Target: Carrier domain-containing protein, from Bacillota

Target sequence: MNIKKYEVYKMMANILNVEINQISKINYDDDFANYGMTSILAIKLVVMLEEKYNFEFHDSDLLFDKFNTFNKLFALLESY

Starting minibinder: SPEARRTAHRLRRLVAALPFIIRFNEDKGVKLDPDRPFDRALIDLQAAGRELIAAYENGDPITVGTIDRIAGMLQALLDA

Folding the sequences together gives this model.
């Protein structure tokens, strides 16, 4: 799918309740849990992504370790 | 029917999401405080989720009312 990084940054900023410029500076290999991501917030991200891009993640991809960094998340989204 | 397909979809998504929530907390060693309202709600969701998953895997009947109740519990946490 076609992914606009800025839109994903906006989702993350909303979910983590921080400014978007702080999100854009996160190291792309850093675990989102280090920035306050929890299981409930991760499900919120999944729902927002599925609605925004009109798809559903495979059940096997609903593992936090599969998308807990920007590198993993963008690679996973590209595979859809 | 469209309603039956929507209900089956909602159930499948719940069954996929609930193990993610339950396993994430266990894997991370998260301790929930039952005196905190958010944590109490998450404990309740995890308990209801375990029962739903067992019923789903066993092929037991699952009512729309049960799906609505558990989906509502999850939505309340997402909205908190």
């Amino acid at each position: 799918m076609n992914i606009k990084k800025y839109e994903v940054y906006k989702m993350m900023a909303n979910i983590l309740n921080v400014e978007i410029n702080q999100i854009s500076k996160i190291n792309y290999d850093d675990d989102f849990a280090n920035y306050g991501m929890t299981s409930i917030l991760a499900i919120k991200l999944v729902v927002m992504l599925e609605e925004k891009y009109n798809f559903e993640f495979h059940d096997s991809d609903l593992l936090f370790d599969k998308f807990n960094t920007f590198n993993k998340l963008f690679a996973l989204l590209e595979s859809y | 029917s469209p309603e039956a397909r929507r209900t089956a979809h909602r159930l499948r998504r719940l069954v996929a999401a609930l193990p993610f929530i339950i396993r994430f907390n266990e894997d991370k060693g998260v301790k929930l405080d039952p005196d905190r309202p958010f944590d109490r709600a998450l404990i309740d969701l995890q308990a209801a989720g375990r029962e739903l998953i067992a019923a789903y895997e066993n092929g037991d009947p699952i009512t729309v009312g049960t799906i609505d109740r558990i989906a509502g519990m999850l939505q309340a946490l997402l909205d908190a």

Every structure and binding effect described here is a computer prediction, not a measurement.

## Candidate 1: I21V

Problem: Would you expect I21V to loosen this binder's hold on the target?

Solution: No, it is predicted to tighten it. In the binder's first helix, Ile21 rests against the target's Ile40 and Ile43. Valine, still hydrophobic but one carbon smaller, keeps only Ile40. A lost contact does not explain a gain, though the smaller side chain may fit more easily. This candidate becomes the parent sequence, on which further substitutions are made.

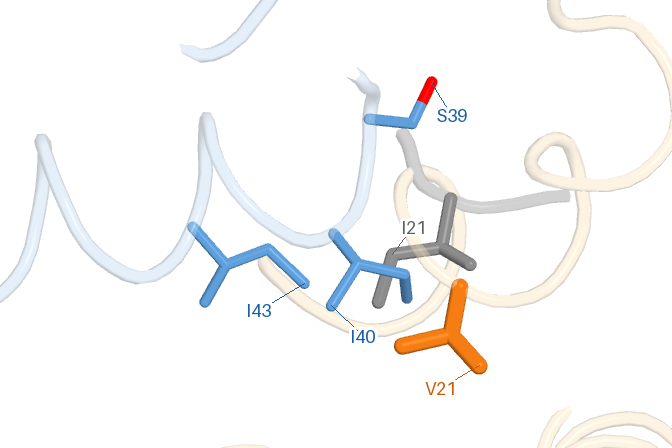
I21V, with the old side chain in gray, the new one in orange and the target's Ser39, Ile40 and Ile43 in blue. These views use one predicted model apiece and draw its polar contacts as dashes; the discussion ignores those that don't recur across predictions.

## Candidate 2: R12E

Problem: After R12E, does the binder bind the target more or less avidly?

Solution: Far less avidly, the prediction suggests. Arg12, in the binder's first helix, forms a salt bridge with the target's Asp59. With glutamate there, the binder cannot be placed reliably on the target. The likely cause is repulsion, since one negative charge would face another. The parent sequence keeps Arg12.

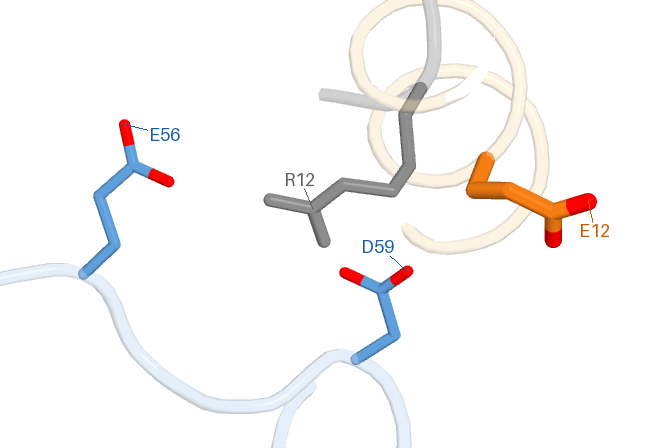
R12E beside the target's Glu56 and Asp59.

## Candidate 3: F24L

Problem: Suppose someone swapped in F24L. Would that be an upgrade for binding?

Solution: No, a large predicted downgrade. Phe24 of the binder's first helix lies against the target's Thr38 and Ile40, and the leucine variant yields no trustworthy model of the complex. Leucine is also hydrophobic, so the size or flat shape of the ring probably matters here. The substitution is dropped.

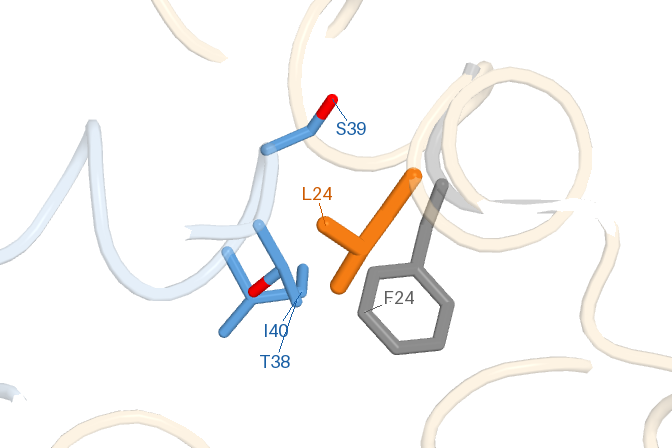
F24L laid onto the parent sequence's pose, with the target's Thr38, Ser39 and Ile40.

## Candidate 4: E26K

Problem: Is the E26K variant predicted to strengthen or weaken binding to the target?

Solution: It is predicted to weaken it greatly, leaving the bound arrangement uncertain. The binder's Glu26 has no lasting contact with the target, so contacts do not explain this. Reversing its charge might disturb the first helix, where it sits, or the binder's wider charge balance. Glu26 stays.

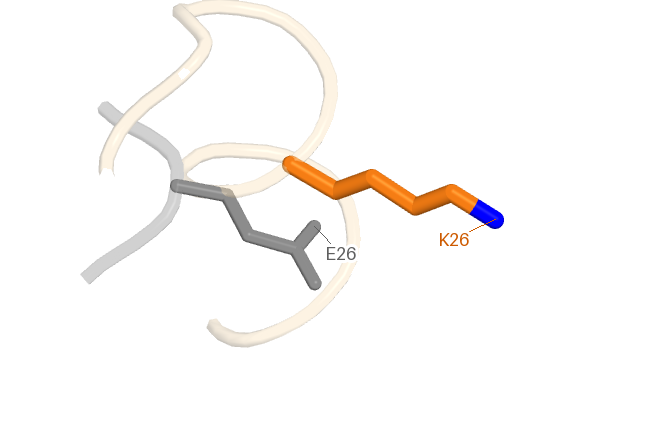
E26K, with no target residue close enough to be drawn.

## Candidate 5: F20L

Problem: Would you expect F20L to loosen the binder's hold?

Solution: No, the computed hold is about the same. From the binder's first helix, Phe20 reaches the target's Ser39, Ala42, Ile43, Leu62, Leu63, Phe64 and Phe67. Leucine retains Ile43, Leu63, Phe64 and Phe67 in this largely hydrophobic patch.

Nearby binder residues adjust: Val21 moves from the target's Ile40 to Ile43, Phe24 trades the target's Ile40 for Met37 and Ser39, and Asp27 leaves the target's Thr38. The new packing may offset what is lost. The parent sequence keeps Phe20.

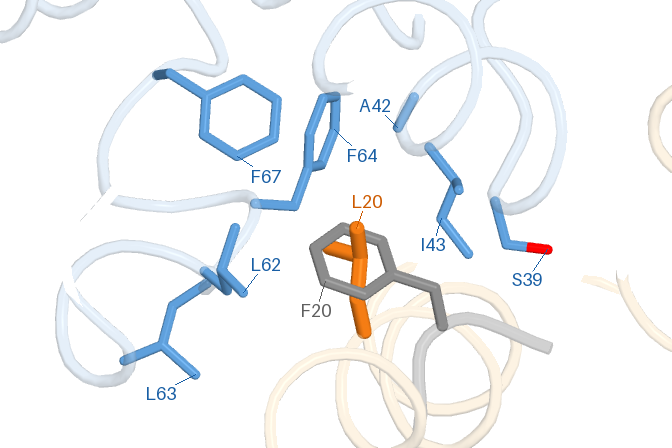
F20L among the target's Ser39, Ala42, Ile43, Leu62, Leu63, Phe64 and Phe67.

## Candidate 6: F24M

Problem: With F24M in place, is the target bound more or less avidly?

Solution: Much less avidly, as modelled. The binder's Phe24 ring meets the target's Thr38 and Ile40, whereas the methionine variant finds no convincing way to dock. Methionine is long and nonpolar, but its flexible chain seems a poor stand-in for a rigid aromatic face. Phe24 is retained.

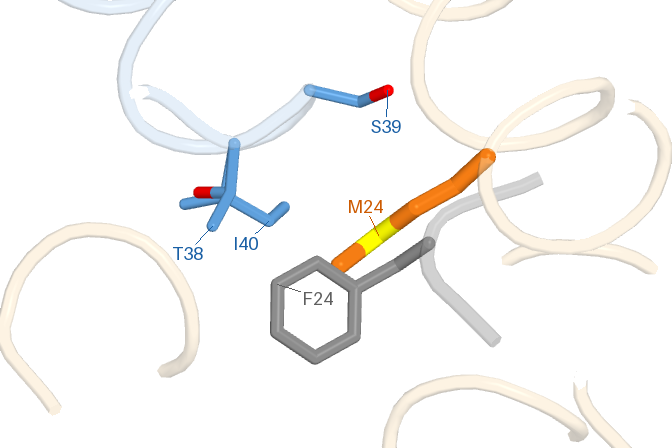
F24M near the target's Thr38, Ser39 and Ile40.

## Candidate 7: P19K

Problem: Suppose P19K were swapped in. Would binding get an upgrade?

Solution: Yes, a large upgrade is predicted. Neither proline nor lysine at binder position 19 touches the target consistently, so the effect appears indirect. Proline lacks the backbone NH needed for helical hydrogen bonding, and replacing it plausibly steadies the first helix, though the added charge could also contribute.

Neighboring contacts shift. The binder's Val21 and Phe24 both leave the target's Ile40 for Ser39, Phe24 also gains the target's Phe64, and the binder's Phe20 releases Ser39. The parent sequence now carries I21V+P19K.

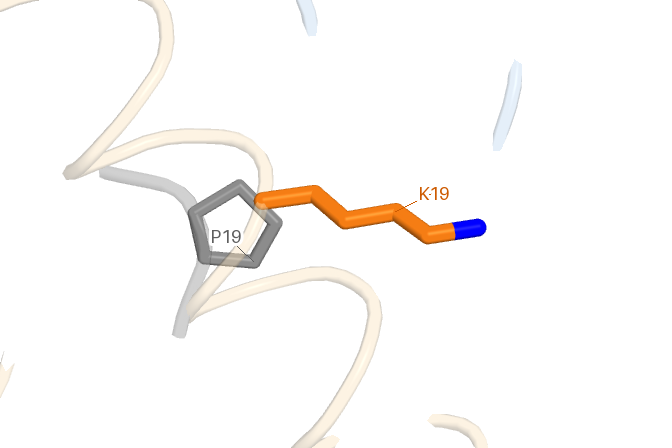
P19K, with no target residue near enough to show.

## Candidate 8: R12S

Problem: Is R12S predicted to strengthen or weaken binding?

Solution: Neither; predicted binding stays about the same. The binder's Arg12 lies against the target's Asp59 and forms a salt bridge with it, while serine only grazes that residue. The bridge thus looks dispensable. This supports repulsion as the trouble with R12E, although that substitution was made before P19K. Arg12 remains.

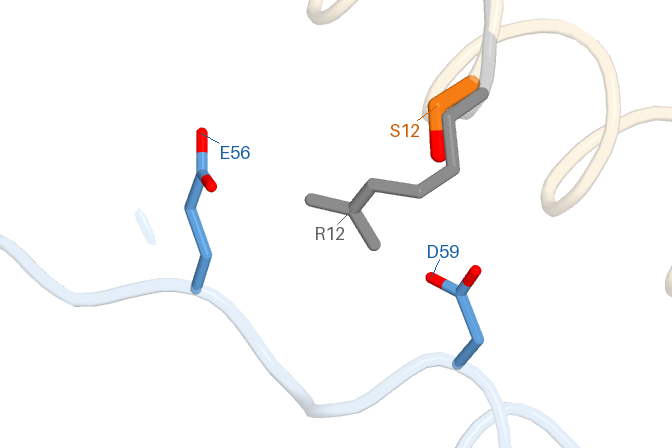
R12S beside the target's Glu56 and Asp59.

## Candidate 9: I70L

Problem: Would you expect I70L to slacken the binder's grip?

Solution: No, the modelled grip is essentially unchanged. Position 70 lies in the binder's third helix, and neither isoleucine nor leucine makes a persistent target contact from there. The two are equal in size and differ in branching, which the fold presumably accommodates. The parent sequence keeps Ile70.

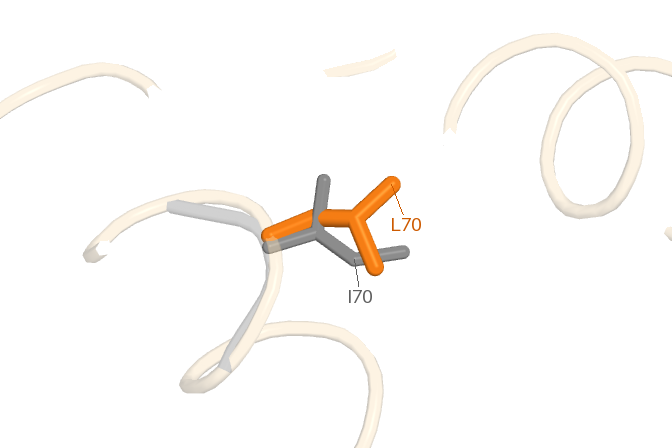
I70L, with no target residue within drawing range.

## Candidate 10: F38V

Problem: After F38V, does the binder bind more or less avidly?

Solution: Apparently neither; computed binding looks unchanged. Phe38, in the binder's second helix, leans on the target's Ile40, and the shorter valine loses that contact. This piece of hydrophobic packing therefore seems to contribute little. The substitution is not carried forward.

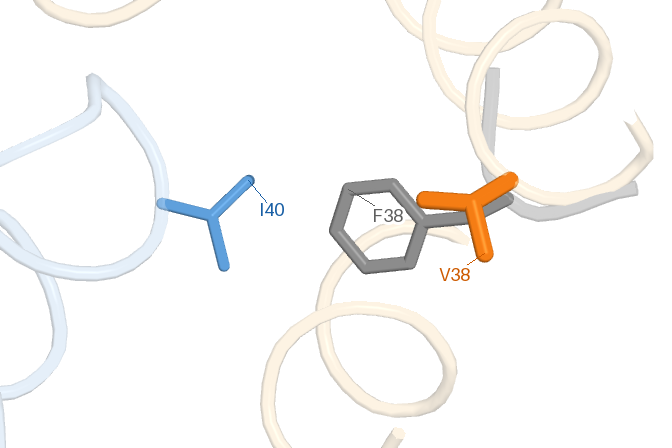
F38V with the target's Ile40.

## Candidate 11: F38Y

Problem: Suppose someone tried F38Y. Would that be an upgrade?

Solution: No, the prediction is more of a wash. Tyrosine adds a polar hydroxyl to the binder's Phe38 ring, and packing against the target's Ile40 fades to a light touch. As with valine, a diminished contact here appears to cost little. Phe38 stays.

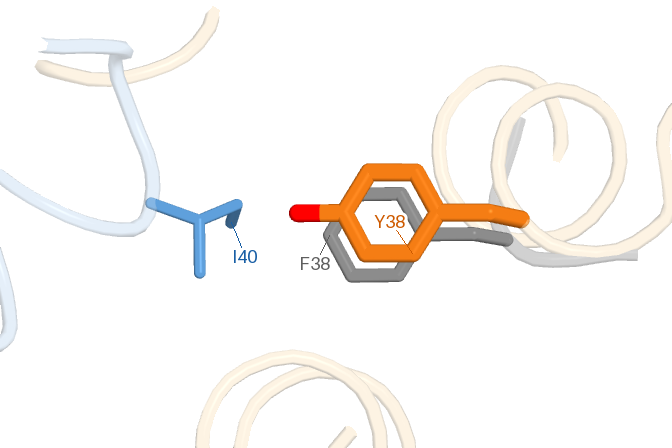
F38Y with the target's Ile40.

## Candidate 12: F20L with Lys19 present

Problem: Now that the parent sequence includes P19K, is F20L predicted to strengthen or weaken binding?

Solution: Neither; predicted binding is again about level. Leucine at binder position 20 holds on to the target's Ile43, Leu62 and Phe67 but gives up Ala42, Leu63 and Phe64. Meanwhile, the binder's Ala16 gains the target's Asp59, and the binder's Phe24 gains the target's Met37. In both backgrounds, a smaller hydrophobic side chain seems sufficient for this patch. With no clear gain, Phe20 is kept.

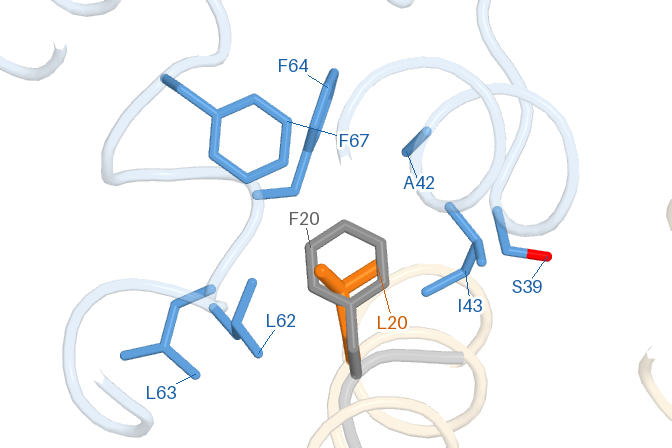
F20L with the target's Ser39, Ala42, Ile43, Leu62, Leu63, Phe64 and Phe67.

## Candidate 13: N25H

Problem: Would you expect N25H to loosen the hold on the target?

Solution: No, the predicted hold hardly changes. Asn25, in the binder's first helix, hydrogen-bonds to the target's Ser39. Histidine, which can also donate or accept a hydrogen bond, preserves that link and settles against the serine, as does the binder's Phe20. The extra contact brings no evident benefit, and Asn25 remains.

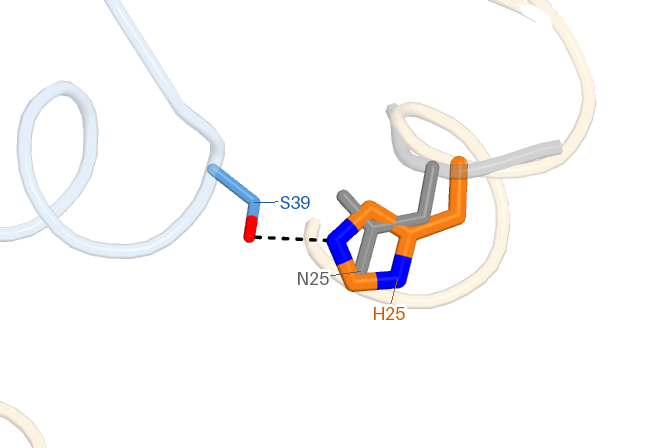
N25H next to the target's Ser39.

## Candidate 14: L42H

Problem: Does L42H make the binder bind more or less avidly?

Solution: Neither, it seems; modelled binding is much the same. Leu42 of the binder's second helix sits against the target's Ile40. Histidine maintains this contact and adds a hydrogen bond to the target's Ser39. That bond may only repay the cost of taking a polar ring out of water. The parent sequence keeps Leu42.

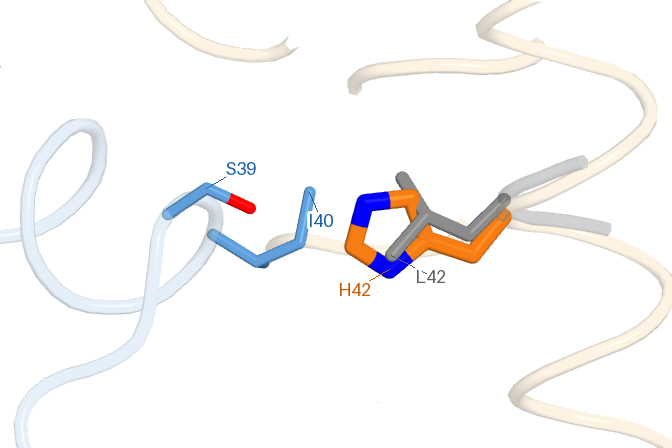
L42H near the target's Ser39 and Ile40.

## Candidate 15: L77M

Problem: Suppose L77M went into the binder. Would that upgrade binding?

Solution: No, it is computed to be roughly a draw. In the binder's third helix, both leucine and methionine at position 77 meet the target's Ile40. Their similar bulk and nonpolar character probably serve equally well against an isoleucine. Leu77 is retained.

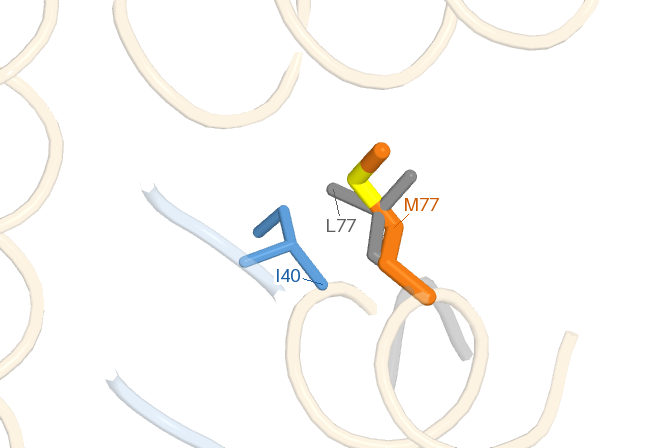
L77M beside the target's Ile40.

## Candidate 16: R23Y

Problem: Is the R23Y variant predicted to strengthen or weaken binding?

Solution: Neither; predicted binding stays near that of the parent sequence. Arg23, in the binder's first helix, only brushes the target's Leu63, and tyrosine does likewise. The position seems too peripheral for the exchange of a charge for an aromatic ring to matter. Arg23 stays.

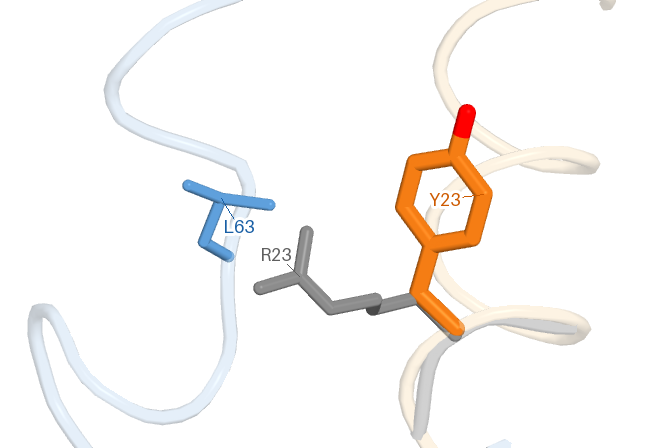
R23Y near the target's Leu63.

## The resulting design

The best design overall carries I21V+P19K. It is predicted to bind far better than the starting minibinder, and its interface is modelled with confidence.

Final sequence: SPEARRTAHRLRRLVAALKFVIRFNEDKGVKLDPDRPFDRALIDLQAAGRELIAAYENGDPITVGTIDRIAGMLQALLDA

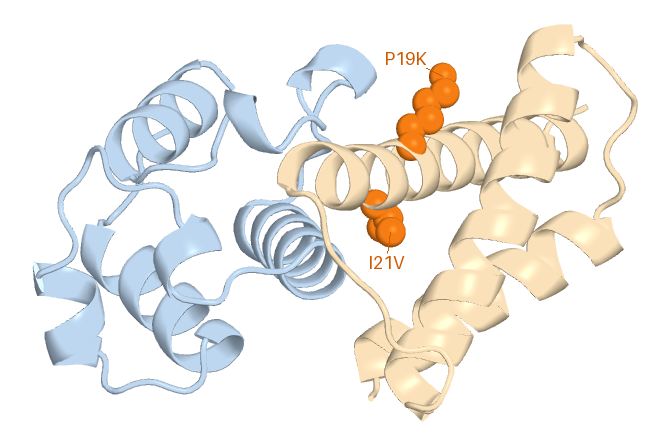
The whole final complex, with the target in pale blue, the binder in pale orange and the I21V+P19K side chains as orange spheres.

## What does this target want from a binder?

The predictions favor an interface built mainly on the binder's first helix, with lysine over proline at position 19 and valine over isoleucine at 21. Position 20 suits a hydrophobic side chain, either phenylalanine or leucine, facing the patch around the target's Ile43 and Phe67. Position 24 is more demanding and favors phenylalanine, which ends up against the target's Thr38, Ser39 and Phe64.

Polar contacts flank this center. The binder's His9 hydrogen-bonds to the target's Glu56, its Arg13 pairs with the target's Glu50 and the backbone of Phe57, and its Lys28 pairs with the target's Asp31. From the third helix, the binder's Leu78 lies against the target's Ile43 and Lys44. None of these binder residues is varied here, so their importance is untested.

Binder positions 38, 42 and 77, around the target's Ile40, tolerate the substitutions tried without a predicted gain, and either asparagine or histidine at 25 can bond to the target's Ser39. Position 12 accepts arginine or serine. The predictions argue against glutamate there, opposite the target's Asp59, and also against leucine or methionine at binder position 24 and lysine in place of the binder's Glu26.